# Mutating a helical minibinder against a NirD/YgiW/YdeI family protein

The target is a NirD/YgiW/YdeI family stress tolerance protein from Desulfovibrionaceae: MRISFPLLALALLSLLPPCPAEAAFLGPSATNAPASSLRECADAEEMTTCVLSGHIVRREHKNRYTFESEGGQMIVDIPPHVFGQLDVRPEQTVRLTGEVGGKRHPERMDTHLRVRYIEVLP

The starting design is a 70-residue minibinder: SEERRRLRRMIIRKIRSNIEDVRAFIRFLARKRRRGEASDEELAELIEIFMDMFADEMRELRDLLRRLLA

The predicted pose of the binder on its target:
């Protein structure tokens, strides 16, 4: 009899005790100022929190977008549940908060930002 | 070692992040279904997109685990 791995993993992790105050809030924190330049994010190690302002300029593939910020362009992964609640146009300035992801396989050696929040700026 | 402890923290954080993402995605689908904002075909497409992202995340987790166990 097989138990679905995603369901088992979810149940096991819900039993873990919460970490200190930071575990109670998984979003961005004003007192924890992470990397804020595109170059810093591109050089950061996996799971580093980044906050970037700029423009989502085009959709490359399904959930992958080209994001333009001061210093260049970067690939961002925007899950449907993060993006599907917003109507965002390329001319609008947005602030993205997420974690750095990197492919360790030779065929996927690229750095990207896994987006957790999008804030549309005026 | 410090390297092994750092890898463990990265792995745990990645697992937590993905669980929260699954929870948020399920809630997003449930909301769209209740409000009639998507056809069954559109919901299936959203699930496919999310599952592809999740598979990529699981490959990255596997690679971190291999580094920890090496």

The binder lays two helices across the site. At one end, its hydrophobic side chains gather around the target's Pro79, Pro80 and His81. In the middle, its Asp21 and Glu57 pair with target Arg114. At the other end, the early turns of helix 1 meet target Glu45, Glu46 and Met47.

All structures and binding effects here are computed, not measured. Each variant is compared with its parent, the best design up to that point.

## Glutamate in place of Asp21

Binder Asp21, on helix 1, hydrogen-bonds to target His81 and forms a salt bridge with Arg114. With glutamate, predicted binding is weaker, so the parent stays. Glu21 touches His81 but makes neither polar interaction. The charge is unchanged, which suggests that the extra methylene misplaces the carboxylate.

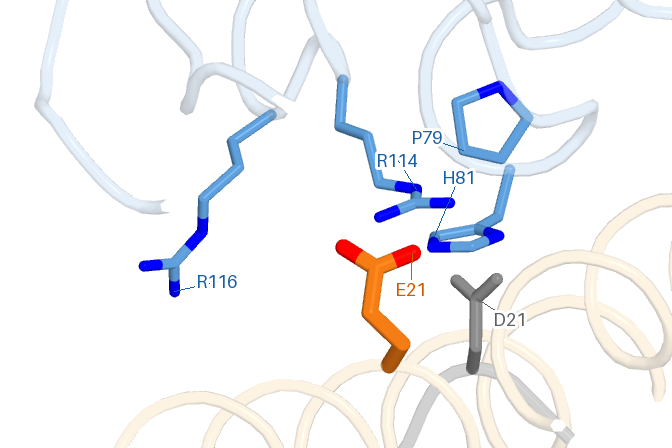
Glutamate (orange) in place of binder Asp21 (gray), with target Pro79, His81, Arg114 and Arg116 in blue. Here and below, any dashes link polar atoms that lie close in one sampled model; some don't hold up in repeat predictions, and the text doesn't count them.

## Glycine in place of Ser17

On helix 1, binder Ser17 has both side-chain and backbone hydrogen bonding to target Arg116. Glycine scores about the same and is not adopted. The backbone bond survives, so the hydroxyl appears dispensable.

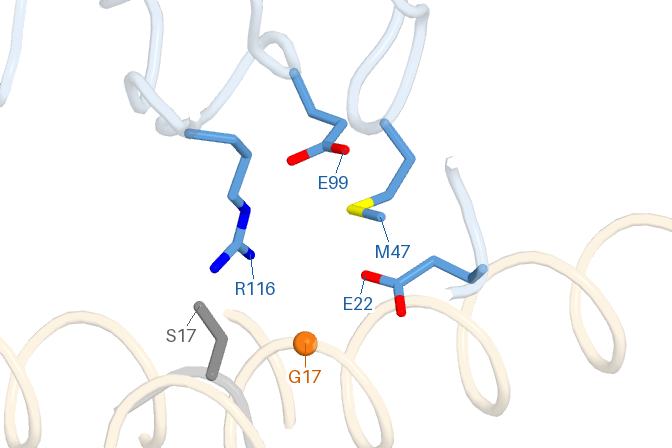
Glycine in place of Ser17, near target Met47, Glu99 and Arg116.

## Alanine in place of Arg59

The binder's Arg59, on helix 2, only grazes target Arg108. Predicted binding is essentially unchanged, and the parent stands. Alanine has no lasting contact with the target, as expected of a peripheral position.

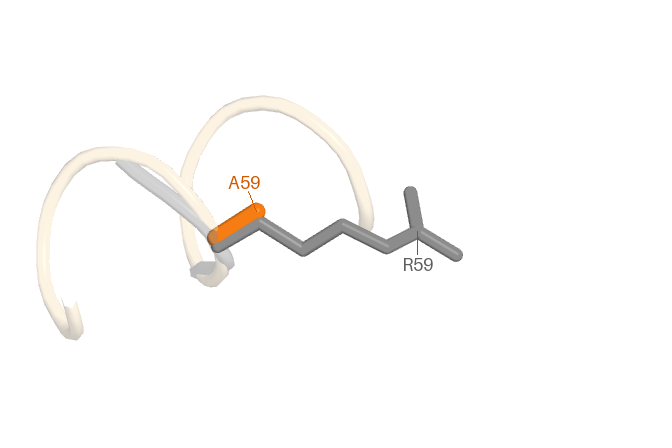
Alanine in place of Arg59, with the old binder overlaid on the new pose and no target residue close enough to draw.

## Alanine in place of Ile49

Binder Ile49 rests against target Pro80 from helix 2. The mutation is a predicted loss and is dropped. The pose shifts, and Ala49 makes a backbone hydrogen bond with target Asn63 but leaves Pro80. A methyl group is probably too small to cover the proline ring.

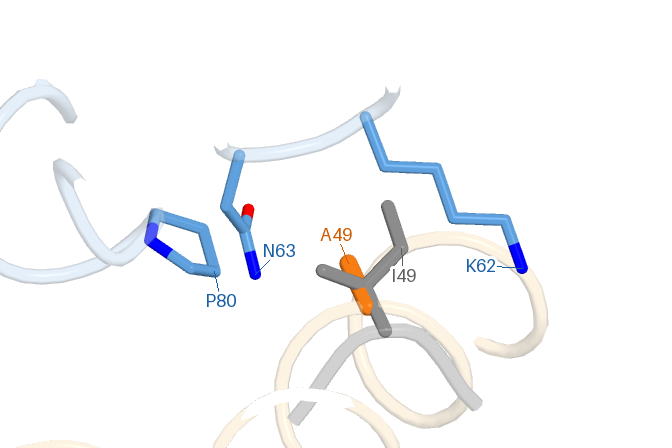
Alanine in place of Ile49, beside target Lys62, Asn63 and Pro80.

## Tryptophan in place of Phe28

Phe28, on the binder's first helix, lies against target Pro80, His81 and Gly84. This variant is superior by the score and becomes the parent. Trp28 still meets Pro80 and His81, though not Gly84. The broader ring may cover them better, but no new contact explains the gain.

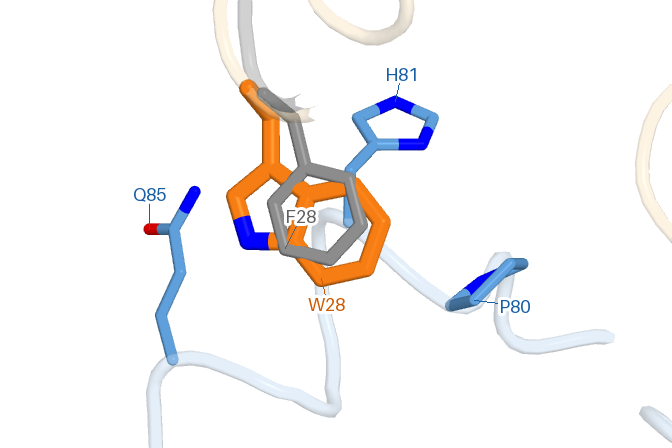
Tryptophan in place of Phe28, with the old binder overlaid on the new pose near target Pro80, His81 and Gln85.

## Phenylalanine in place of Met53

From helix 2, binder Met53 touches target Asn63, Pro79 and Arg114. Predicted binding is stronger, and Phe53 is carried forward with Trp28. The ring contacts target Asp77, Pro79 and Arg114, and a rigid, flat side chain plausibly suits the proline and arginine surfaces. The pose also shifts, bringing binder Arg23 to target Leu16 and rearranging hydrogen bonds, so the benefit may not be purely local.

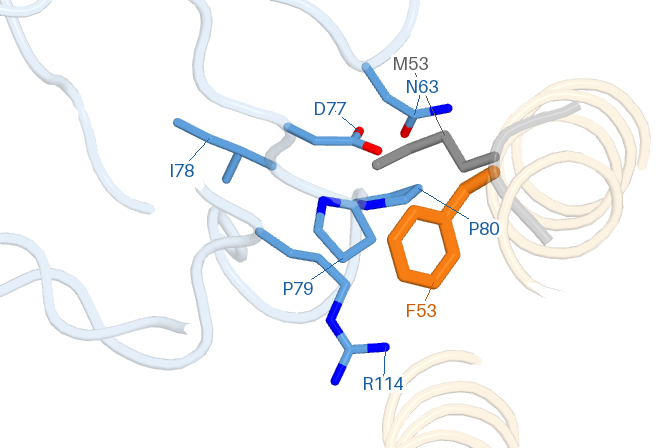
Phenylalanine in place of Met53, among target Asn63, Asp77, Pro79 and Arg114.

## Threonine in place of Arg13

Binder Arg13, on helix 1, leans on target Met47. By the model, the threonine variant is less likely to bind, and arginine stays. Thr13 hardly reaches Met47, suggesting that this position needs length.

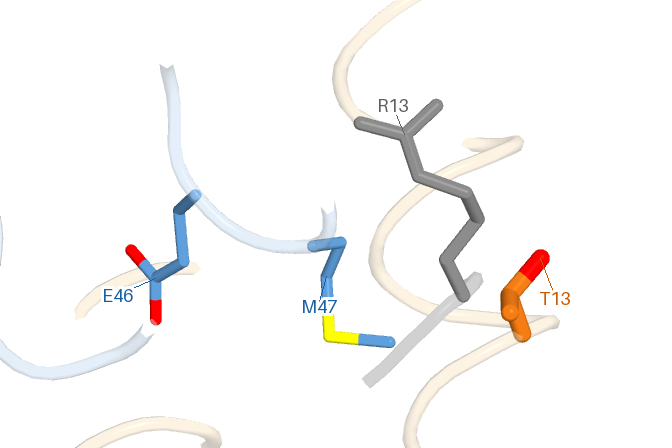
Threonine in place of Arg13, next to target Glu46 and Met47.

## Asparagine in place of Glu60

Binder Glu60, on helix 2, hydrogen-bonds to the backbone of target Gly102 while sitting near the like charge of target Glu46. Asparagine is inferior by the score and is discarded. It only brushes target Glu46 and His112. Losing the backbone bond apparently costs more than relieving the repulsion returns.

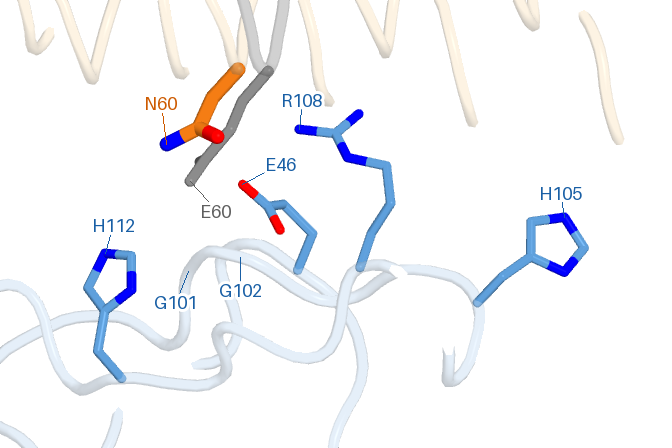
Asparagine in place of Glu60, with target Glu46, Gly102 and His112.

## Lysine in place of Arg13

This mutation again replaces the binder arginine that lies along target Met47. The model sees no real difference, so the parent is retained. Lys13 keeps that contact and hydrogen-bonds to the Met47 backbone and target Thr49, while binder Arg23 loses contacts. Taken with threonine, this suggests that either long, basic side chain will serve.

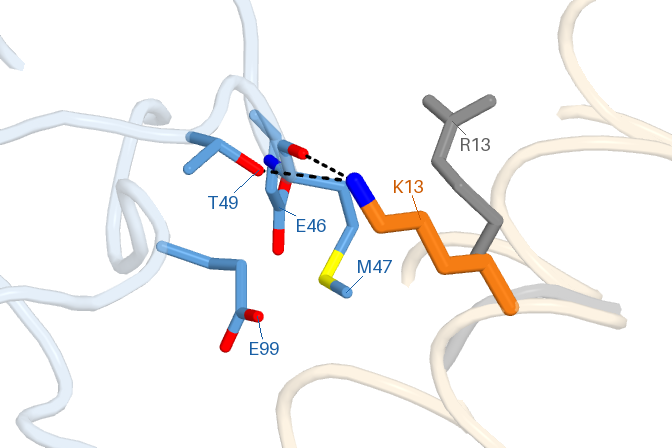
Lysine in place of Arg13, near target Glu46, Met47, Thr49 and Glu99.

## Methionine in place of Ile19

Binder Ile19, on helix 1, touches target Leu16. The variant scores level with the parent and is not kept. Met19 finds no stable partner, and binder Arg23 also leaves Leu16, so that part of the target probably contributes little.

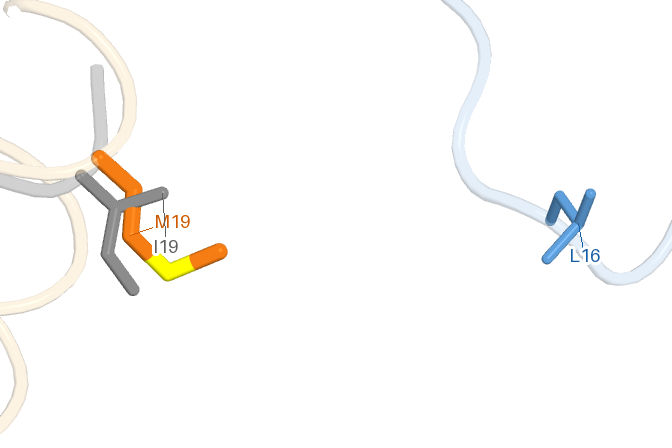
Methionine in place of Ile19, with target Leu16.

## Histidine in place of Met10

Early in helix 1, binder Met10 sits against target Glu46. The result is a large predicted loss, and methionine stays. The model cannot place this variant reliably, leaving no contacts to interpret. One possibility is that a stiff, polar ring fits poorly where a flexible chain lay.

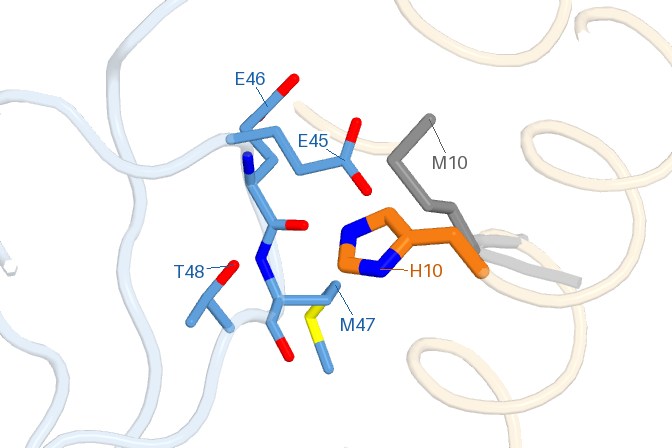
Histidine in place of Met10, with the variant overlaid on the parent's pose near target Glu45, Glu46 and Met47.

## Histidine in place of Phe25

In the parent, Phe25 on helix 1 contacts target Pro80 and His81. Histidine weakens predicted binding and is dropped. It touches the same residues, so the difference may lie in offering them a smaller, more polar face.

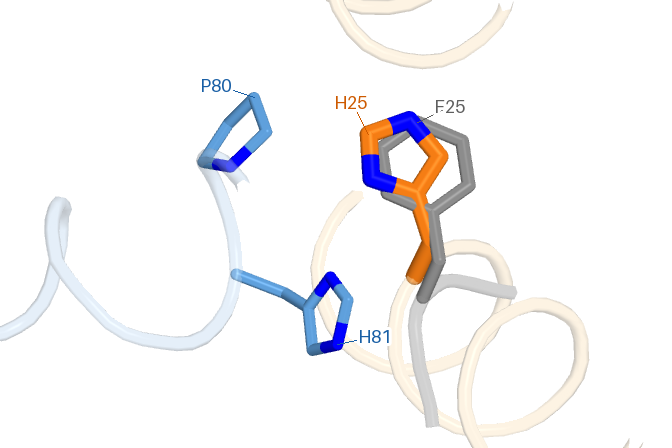
Histidine in place of Phe25, beside target Pro80 and His81.

## Glycine in place of Ile26

Binder Ile26, on helix 1, makes only glancing contact with target Leu10 and Ser14. Neither a gain nor a loss is predicted, and the parent stays. Gly26 has no persistent target contact, and the binder again lets go of target Leu16, apparently at little cost.

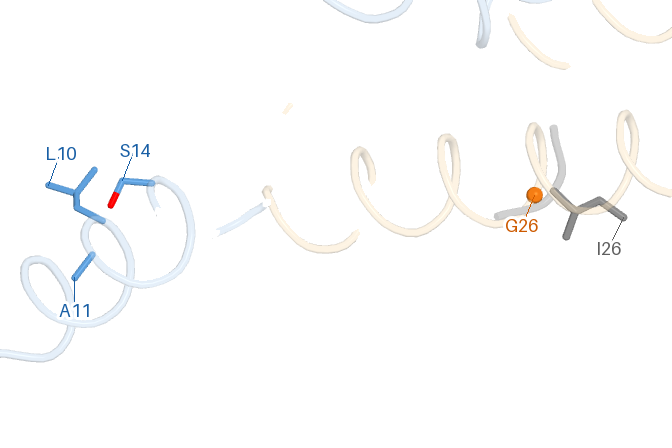
Glycine in place of Ile26, near target Leu10, Ala11 and Ser14.

## Glutamine in place of Glu57

Binder Glu57, on helix 2, forms a salt bridge with target Arg114 but also lies close to target Asp77. The glutamine variant is more likely to bind, by the model, and becomes the parent. Gln57 still rests on Arg114 and hydrogen-bonds to it. The neutral amide probably preserves a useful interaction while removing repulsion from Asp77. A salt bridge gained between binder Lys14 and target Glu46 may also help.

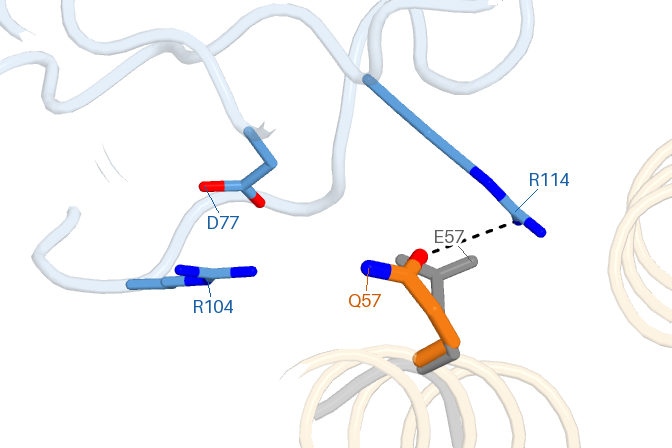
Glutamine in place of Glu57, with target Asp77, Arg104 and Arg114.

## Glutamine in place of Asp21

Binder Asp21 now bridges target Arg114 and Arg116, as well as hydrogen-bonding to His81. Glutamine brings a predicted loss and is not kept. The His81 hydrogen bond remains, but the salt bridges go. Together with the glutamate result, this points to a need for both negative charge and short reach.

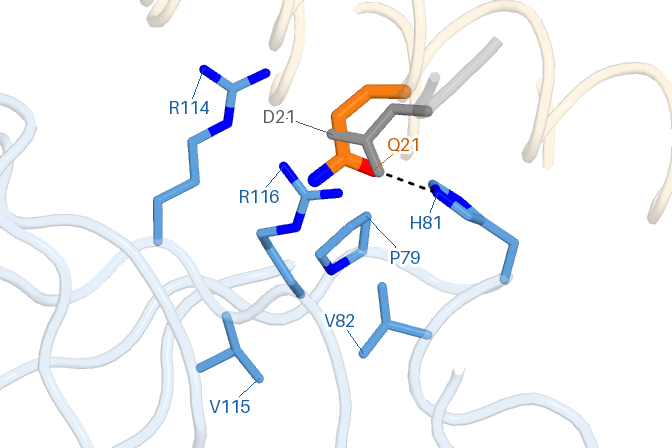
Glutamine in place of Asp21, among target His81, Arg114 and Arg116.

## Methionine in place of Ser17

In this parent, Ser17 hydrogen-bonds to target Glu99 and has a backbone bond with Arg114. Predicted binding holds about steady, so serine stays. Met17 instead lies against target Met47, Glu99 and Arg114, and the added packing may offset the lost bonds. As with glycine, the position looks tolerant.

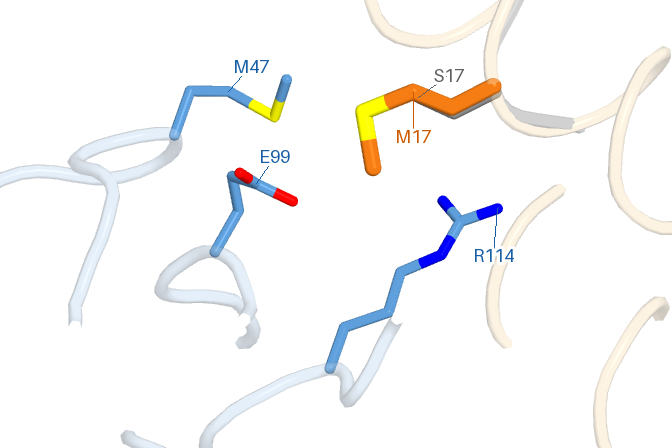
Methionine in place of Ser17, with the old binder overlaid on the new pose near target Met47, Glu99 and Arg114.

## Phenylalanine in place of Asp56

Binder Asp56, on helix 2, forms salt bridges with target Arg64 and Arg104. The variant is comparable by the score and is not adopted. Phe56 gives up those pairs and settles against target His112. Either the new contact compensates, or the salt bridges were worth little.

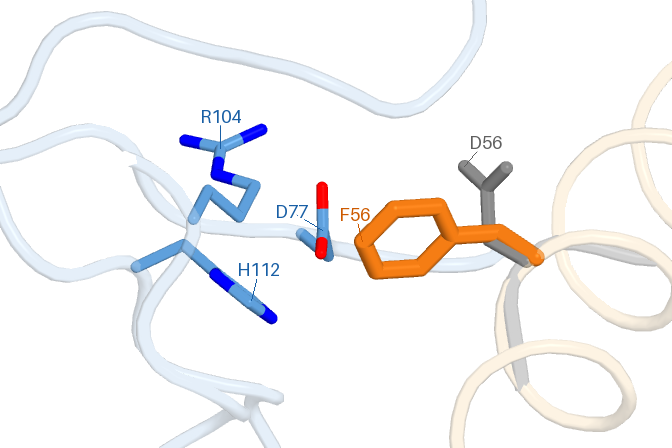
Phenylalanine in place of Asp56, with the old binder overlaid on the new pose near target Asp77, Arg104 and His112.

## Tryptophan in place of Phe25

Binder Phe25 still sits against target Pro80 and His81. With tryptophan, predicted binding is far weaker, and phenylalanine stays. Trp25 keeps only His81, while binder Asp21 loses its hold on His81 and binder Trp28 loses the contact it had regained with target Gly84. The larger ring seems to disturb its neighbors. Given the histidine result, both size and polarity probably matter here.

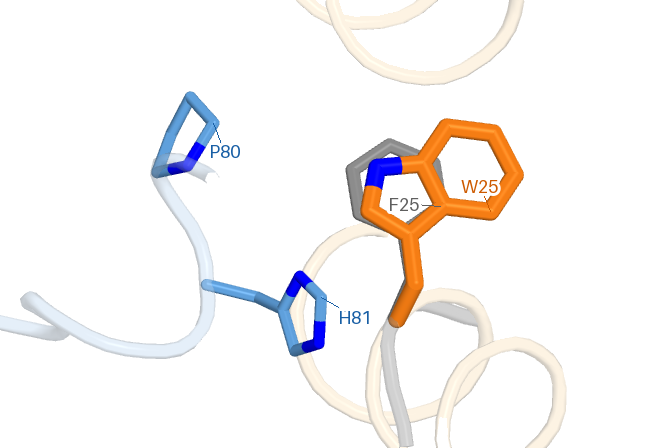
Tryptophan in place of Phe25, beside target Pro80 and His81.

## The resulting design and what the target wants

The best design carries tryptophan in place of Phe28, phenylalanine in place of Met53 and glutamine in place of Glu57. It is far superior to the start by the score, and its interface is confidently predicted.

Its sequence is: SEERRRLRRMIIRKIRSNIEDVRAFIRWLARKRRRGEASDEELAELIEIFMDFFADQMRELRDLLRRLLA

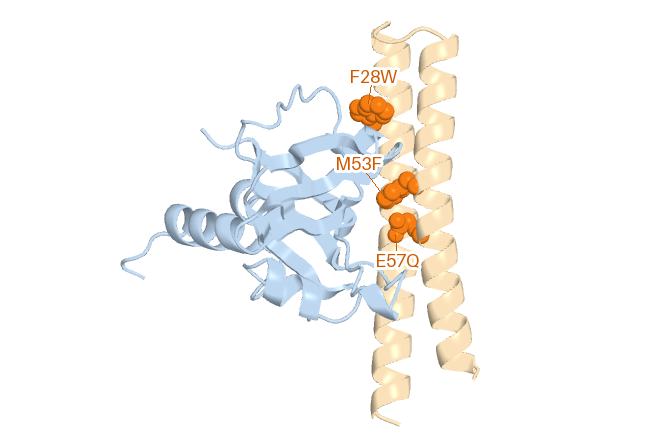
The final complex, with the target pale blue, the binder pale orange, and binder Trp28, Phe53 and Gln57 as orange spheres.

Around target Pro79, Pro80 and His81, the predictions favor a closely fitted hydrophobic cluster of binder Phe25, Trp28, Ile49 and Phe53. Size has to be judged by position: tryptophan helps at 28 but is very costly at 25. Avoid a polar ring at 25 or trimming 49 to alanine.

Around target Arg114, they favor a short acid at binder position 21 and a neutral amide at 57, where target Asp77 is close. Removing an acid near another acid is not a general remedy, since binder Glu60, which reaches the target's Gly102 backbone, is preferred to asparagine.

Beside target Glu46 and Met47, they favor long, flexible binder side chains: methionine at 10 and arginine or lysine at 13. Avoid threonine at 13 and especially histidine at 10. Binder positions 17, 19, 26, 56 and 59 accept the mutations tried with little predicted effect, making them the likeliest places to allow variation.